User: How can a small protein grip a surface where greasy strand residues lie among charged side chains? The target is a putative bacterial tRNA (cytidine(34)-2'-O)-methyltransferase.

Target sequence: MVHVVLVHPEIAWNTGNVGRTCLAAGARLHVVRPLGFSLDEASLRRAGLDYWEHVSPVVWPSWEVLEPRLGEMGEPCFFSAEAQRDLWDVTFPPRVAFVFGRESTGLPESVRMRFRERLVRIPMAPGPVRSLNLSTAVAIVLFEVLRQHRHRSDLFG

Starting minibinder: MRKRFEKEFSNGLKLVIEQATKKLVEVALIYGSKKMAQIRPANNEKYMKMAVSDLFSVFKDALTEEMKEEIKKLIREFEKKYFK

Backbone model:
């Protein structure tokens, strides 16, 4: 099972798109409060997330409550545009937890420092674009792990 | 009357199953006054059991097999009483 963790996501549309990708990839979505949007049904419908009942993310009250549980999810891997290790150079074990930060500022500084040896970046061509949209980044990582694991019978389990 | 079941276990964890919306149920794990995690599956036995299985996967050290079986029974009873 692959887990995706969004730490303090700010934009409902991005989290919804991540949720759709998680369904397609057979991954479990986790969100860590505070959020920049409400999870009530009316707010999610206004954001166009009609399939949200199928996404069913695990909601955590804080990073401090989630962090001790990372080992139960799998090997944690943290995504930051400022990391030195490229996604292409990482081989993922069968159970992984992919951790992504908020849209505006990425992972909290304390998290980046504590887990600096587990930071990975998505390589990008040189140019004016310095970061990817959150939902785009998650999709790239999820389908890279699917590509690596494509011969496993329990991939979607 | 509220559509809510709860069960406190000997290790201090409490499971709460409560209707959140017309279509969704909240399944939450609580310790003392602190909500440890929650998930809001669709209001039927299949999705509620999947939600609980996901919580078991990240709280393995806190949930015994006896607790898991009792939780499955609570989900079945909740669905029967309030939704089918």
């Amino acid at each position: 099972m692959v887990h995706v963790v969004l730490v303090h996501p700010e934009i409902a549309w991005n989290t919804g798109n991540v949720g759709r990708t998680c369904l397609a990839a057979g991954a479990r979505l986790h969100v860590v409060r505070p959020l920049g949007f409400s999870l009530d049904e009316a707010s999610l419908r206004r954001a166009g997330l009609d399939y949200w009942e199928h996404v069913s993310p695990v909601v955590w009250p804080s990073w401090e409550v989630l962090e001790p549980r990372l080992g139960e999810m799998g090997e944690p891997c943290f995504f930051s545009a400022e990391a030195q290790r490229d996604l292409w150079d990482v081989t993922f074990p069968p159970r992984v937890a992919f951790v992504f930060g908020r849209e505006s500022t990425g992972l909290p500084e304390s998290v980046r420092m504590r887990f600096r040896e587990r930071l990975v970046r998505i390589p990008m061509a040189p140019g004016p674009v310095r970061s990817l949209n959150l939902s785009t980044a998650v999709a790239i990582v999820l389908f890279e792990v699917l590509r690596q694991h494509r011969h496993r019978s329990d991939l979607f389990g | 009357m509220r559509k809510r079941f709860e069960k406190e276990f000997s290790n201090g964890l409490k499971l709460v199953i409560e209707q959140a919306t017309k279509k969704l149920v909240e399944v939450a794990l609580i310790y003392g006054s602190k909500k440890m995690a929650q998930i809001r599956p669709a209001n039927n036995e299949k999705y509620m059991k999947m939600a609980v299985s996901d919580l078991f996967s990240v709280f393995k050290d806190a949930l015994t097999e006896e607790m898991k079986e009792e939780i499955k029974k609570l989900i079945r009873e909740f669905e029967k009483k309030y939704f089918k």

Reply: It has to cover nonpolar patches without stranding polar groups away from water. All structures and binding effects here are computed, with no binder made or measured. Each variant is compared with the template, the best design so far.

User: What do p.Gln38Tyr, p.Asp54Ala and p.Val58Ala do together? Binder Gln38 pairs backbones with target Val59, Asp54 forms a salt bridge with target Arg28, and Val58 touches target Trp60 and Met73.

Reply: Predicted affinity rises, making this the template. Tyr38 keeps the pairing and adds a hydrogen bond to target Arg33. Both alanines retain the packing, though the salt bridge goes. No substitution can be credited separately.

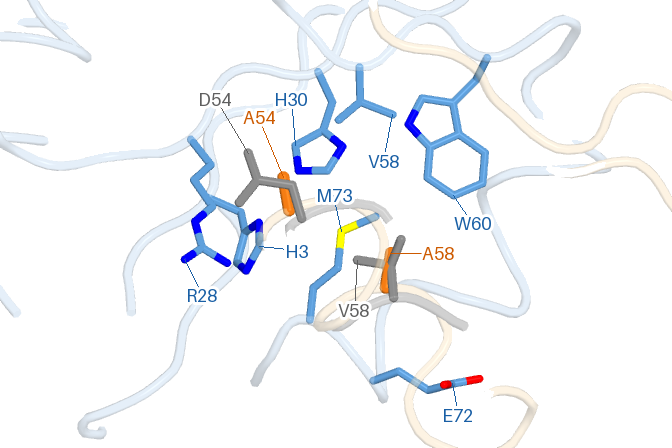
Binder p.Val58Ala and p.Asp54Ala near target Arg28, Trp60 and Met73, with old side chains gray, new ones orange and target residues blue. These views use one predicted model apiece and draw its polar contacts as dashes; the text goes by what most predictions agree on, which may be fewer bonds.

User: Binder Phe59, in a loop, rests against target Trp60 and Arg69. What about p.Phe59Asp?

Reply: This is a far poorer predicted binder, with no reliable placement on the target. Aspartate could pair with arginine, but probably cannot replace a ring's broad nonpolar contact.

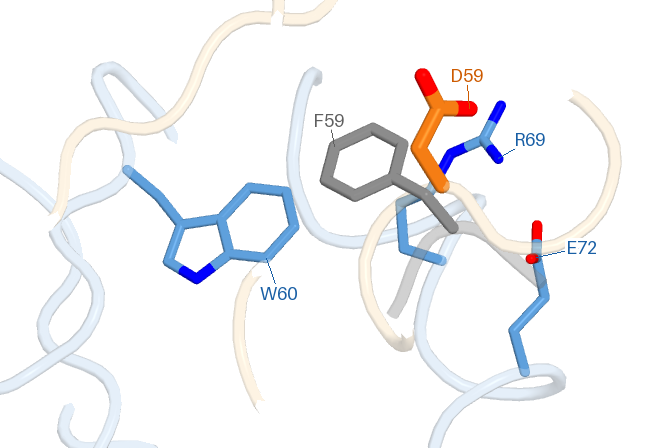
Binder p.Phe59Asp, laid onto the template's pose, with target Trp60, Arg69 and Glu72.

User: And p.Leu55Asp? That leucine, on the binder's helix, touches target Val58.

Reply: By the model, it is much less likely to bind, and its position becomes uncertain. Burying a carboxylate against valine is probably costly, and the binder's own packing may suffer too.

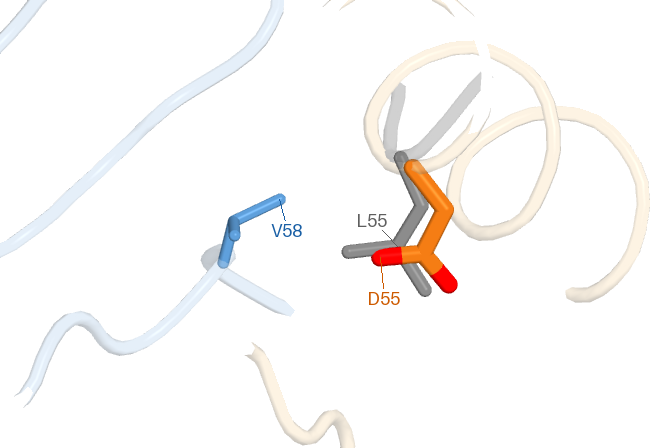
Binder p.Leu55Asp beside target Val58, overlaid on the template's pose.

User: Met50, on the same helix, has no lasting target contact. How does p.Met50Lys fare?

Reply: It is a better predicted binder and becomes the template. Lys50 makes no lasting contact either, so the interface offers no direct explanation.

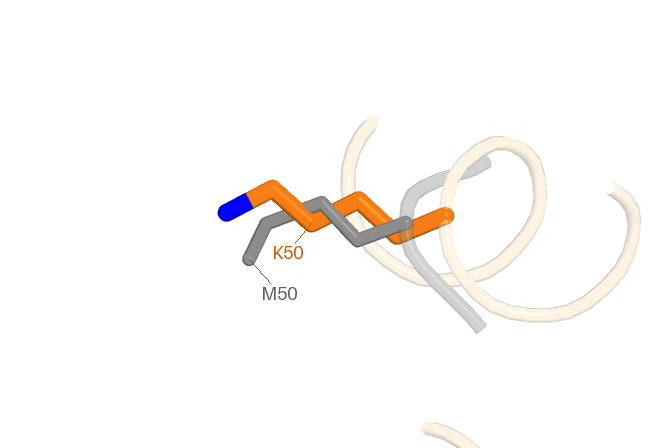
Binder p.Met50Lys, with no target residue near enough to draw.

User: What if p.Phe59Trp enlarges the binder's ring against target Trp60 and Arg69?

Reply: Predicted affinity falls sharply. Tryptophan touches both residues, but binder Ala58 loses target Met73, and binder Asp61 loses its salt bridge to target Arg69. The bulkier ring may displace its neighbours.

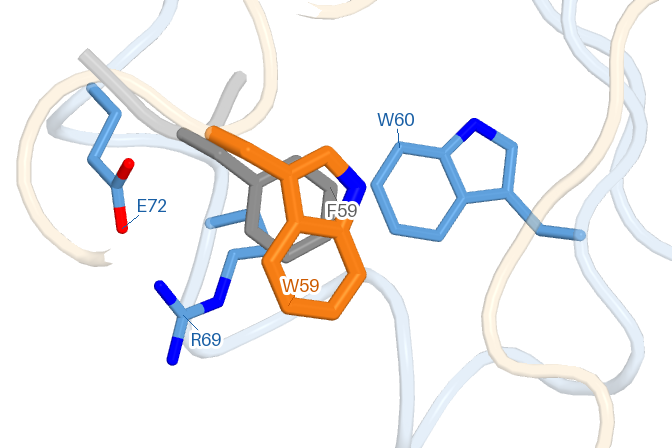
Binder p.Phe59Trp with target Trp60, Arg69 and Glu72.

User: Binder Tyr38 lies against target Val59, their strands hydrogen-bonded. What follows from p.Tyr38Glu?

Reply: A far poorer predicted binder, with no dependable pose. Both glutamine and tyrosine allow the pairing, so negative charge beside a nonpolar side chain may be the trouble.

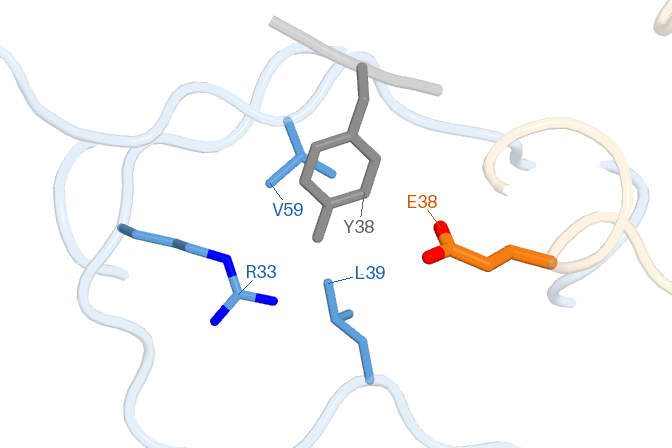
Binder p.Tyr38Glu, superposed on the template's pose, with target Arg33, Leu39 and Val59.

User: Consider p.Ile39Val, p.Arg40Asn and p.Asp61Glu together. Binder Ile39 contacts target Ser56, Pro57 and Val58, while Arg40 grazes the first two. Binder Asp61 bridges to target Arg69 and touches target Glu72, with a backbone hydrogen bond.

Reply: Predicted affinity drops steeply, and the model cannot settle on a placement. Either the strand region or the loop could be disturbed, and this variant cannot distinguish them.

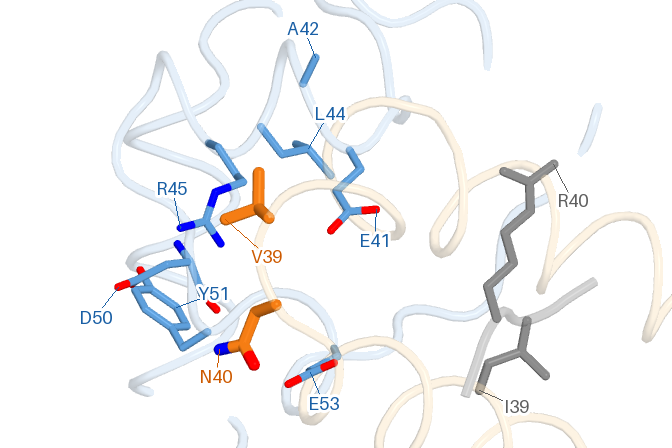
Binder p.Ile39Val and p.Arg40Asn on the template's pose, with target residues including Leu44, Arg45, Tyr51 and Glu53.

User: With p.Phe59Lys, a flexible chain replaces the binder's ring on target Trp60 and Arg69. What happens?

Reply: Binding becomes much less likely by the model, with no trustworthy pose. Lysine brings positive charge toward arginine and lacks a flat face. Alongside aspartate and tryptophan, it suggests a need for an uncharged ring of modest size.

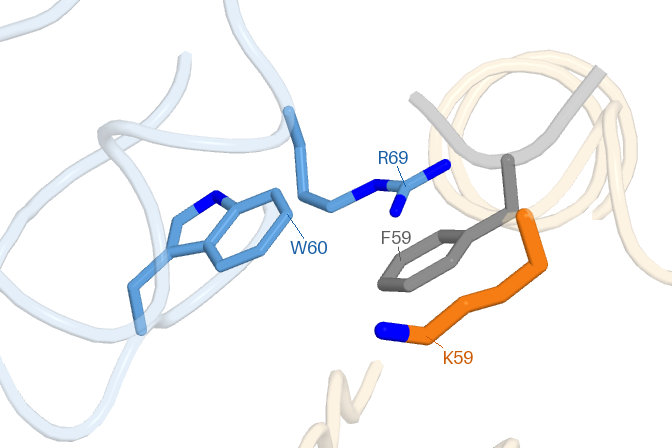
Binder p.Phe59Lys, placed on the template's pose, with target Trp60 and Arg69.

User: Binder Ser53, in the helix, hydrogen-bonds to target Arg28. What about p.Ser53Val?

Reply: Predicted affinity is essentially unchanged, and the template stays. Valine makes no persistent target contact, suggesting that the hydrogen bond contributes little.

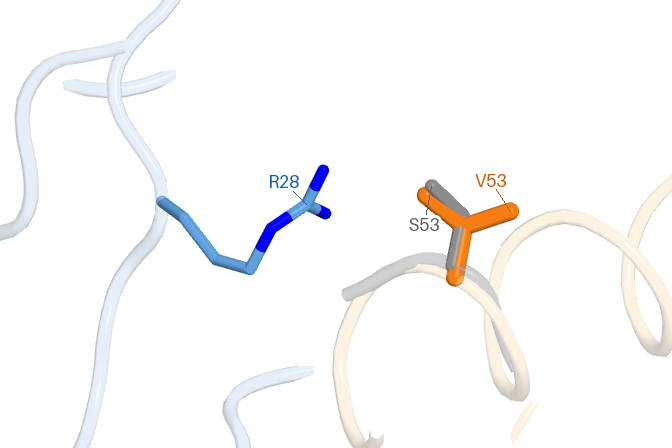
Binder p.Ser53Val near target Arg28.

User: And p.Ser57Gly? That binder serine only brushes target His3, Glu72 and Met73.

Reply: Predicted affinity falls. Glycine brushes target Glu72, Met73 and Arg95. Such faint contacts explain little, but glycine's flexibility may loosen the helix.

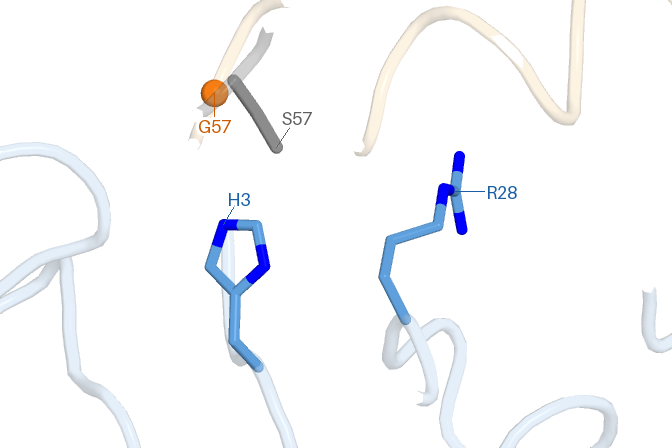
Binder p.Ser57Gly with target His3 and Arg28.

User: What does p.Ile39Val do alone, trimming the binder side chain that meets target Ser56, Pro57 and Val58?

Reply: It gives a better predicted binder and is carried forward. Val39 keeps only target Val58, which binder Leu55 also touches, while binder Asp61 loses its salt bridge. The smaller side chain may let the surfaces settle together. The earlier triple variant's decline thus probably involves p.Arg40Asn, p.Asp61Glu or the combination.

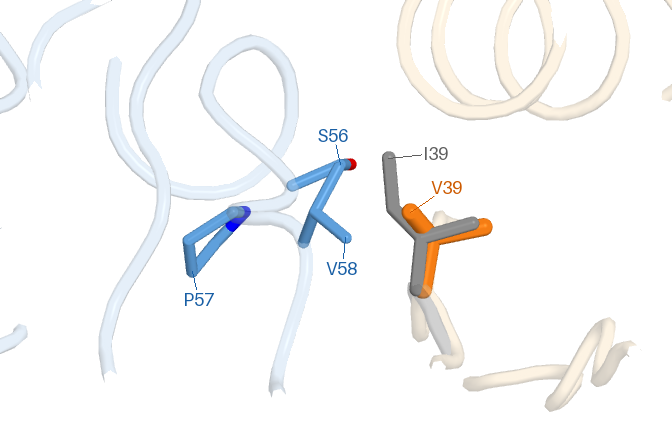
Binder p.Ile39Val with target Ser56, Pro57 and Val58.

User: Binder Tyr47, in the helix, leans on target His54. How does removing its hydroxyl with p.Tyr47Phe turn out?

Reply: Predicted affinity falls a long way. The ring still meets His54, while binder Leu55 loses target Val58. The helix may shift, but the contacts hardly explain so large a loss.

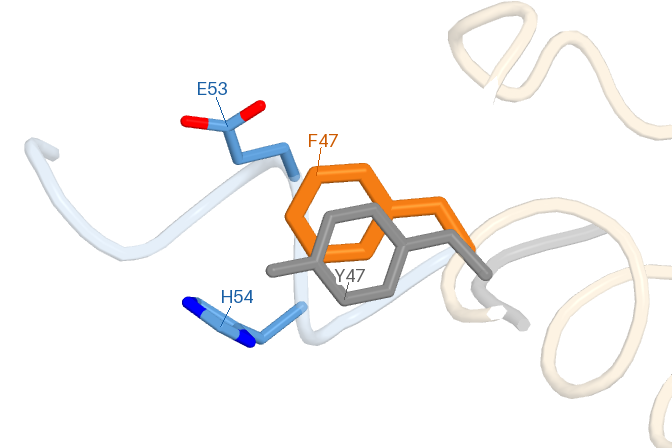
Binder p.Tyr47Phe beside target Glu53 and His54.

User: Suppose p.Tyr47Phe comes with p.Ser53Glu and p.Lys60Pro. Binder Tyr47 touches target His54, Ser53 hydrogen-bonds to target Arg28, and Lys60 makes a backbone hydrogen bond to target Glu72.

Reply: This variant is more likely to bind, by the model, and becomes the template. Phe47 touches target Glu53 and His54, binder Glu53 grazes target Arg28, and Pro60 rests on target Glu72. Binder Tyr38, Leu55 and Ala58 lose contacts with target Arg33, Val58 and Met73, respectively. Proline might stiffen the loop, and glutamate might attract Arg28. Neither is isolated, but phenylalanine's effect appears to depend on its company.

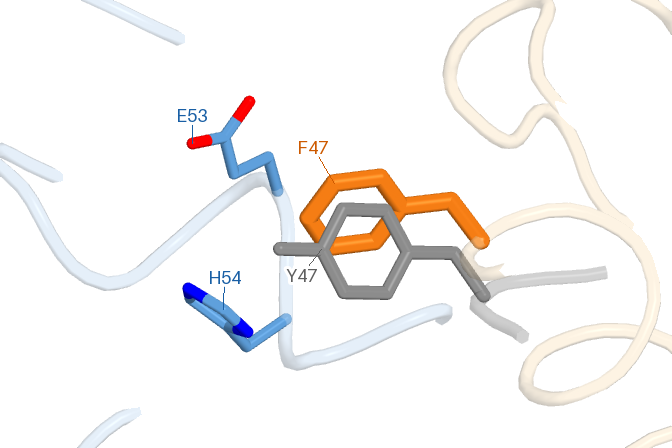
Binder p.Tyr47Phe in the triple variant, with target Glu53 and His54.

User: What about p.Phe5Leu, p.Lys22Glu and p.Ala62Glu? Binder Phe5 and Lys22 have no regular target contact, and Ala62 just reaches target Arg69 and Glu72.

Reply: The result is a poorer predicted binder. Glu62 forms a salt bridge with target Arg69 but also approaches the like-charged Glu72. Repulsion may offset the attraction, or the other substitutions, still out of contact, may affect the fold.

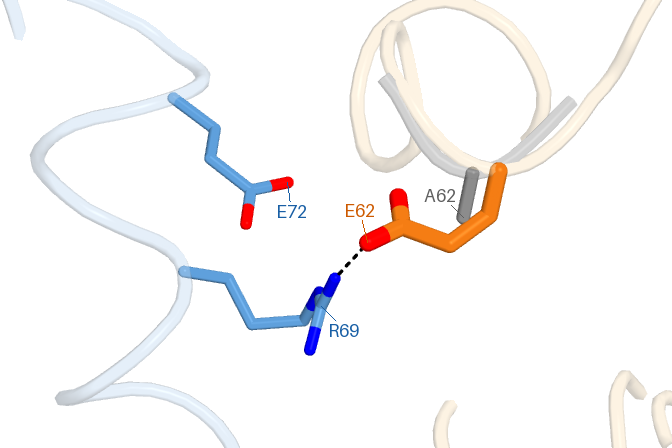
Binder p.Ala62Glu with target Arg69 and Glu72.

User: And p.Ala28Ser, p.Phe47Tyr and p.Ala58Val? Binder Ala28 has no stable target contact, Phe47 meets target Glu53 and His54, and Ala58 meets target Trp60.

Reply: Predicted affinity falls greatly. Tyr47 hydrogen-bonds to target His54 but loses target Glu53, binder Val58 adds target Met73, and Ser28 stays out of contact. Binder Val39 gains target Ser56, while binder Asp61 stops packing against target Glu72. Valine may crowd the interface, but no single cause can be assigned.

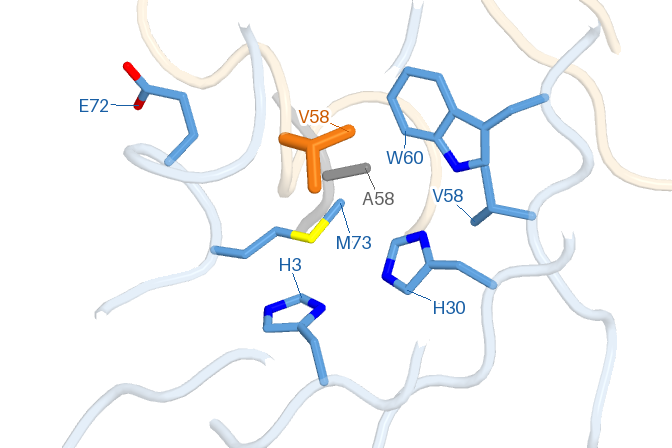
Binder p.Ala58Val with nearby target residues, including Val58, Trp60 and Met73.

User: Which design comes out best overall?

Reply: The template carrying p.Gln38Tyr, p.Ile39Val, p.Tyr47Phe, p.Met50Lys, p.Ser53Glu, p.Asp54Ala, p.Val58Ala and p.Lys60Pro. It is a far better predicted binder than the start, with a confidently modelled interface.

Final sequence: MRKRFEKEFSNGLKLVIEQATKKLVEVALIYGSKKMAYVRPANNEKFMKKAVEALFSAFPDALTEEMKEEIKKLIREFEKKYFK

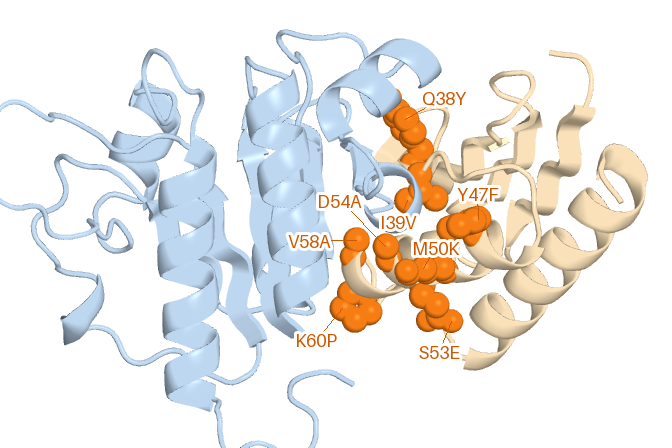
The whole final complex, with the target pale blue, the binder pale orange and side chains that differ from the start as orange spheres.

User: What does this target want from a binder?

Reply: The predictions favor a strand paired with target Val59, carrying uncharged tyrosine at binder position 38 and compact valine at 39 against target Val58. Binder Lys34 and Met36 cover target Val65. Target Trp60 is surrounded by binder Ala37, Ala58 and Phe59, where phenylalanine outperforms every replacement tried.

Elsewhere on the binder, they favor leucine at 55, lysine at 50 and a ring at 47 against target His54, with phenylalanine preferred only alongside Glu53 and Pro60. Ala54 by target Arg28 and Pro60 by target Glu72 both fit, though neither is assessed alone.

They argue against acids at binder positions 38 and 55, charge or extra bulk at 59, and glycine at 57. Close nonpolar fit appears to matter more here than added salt bridges or side-chain hydrogen bonds.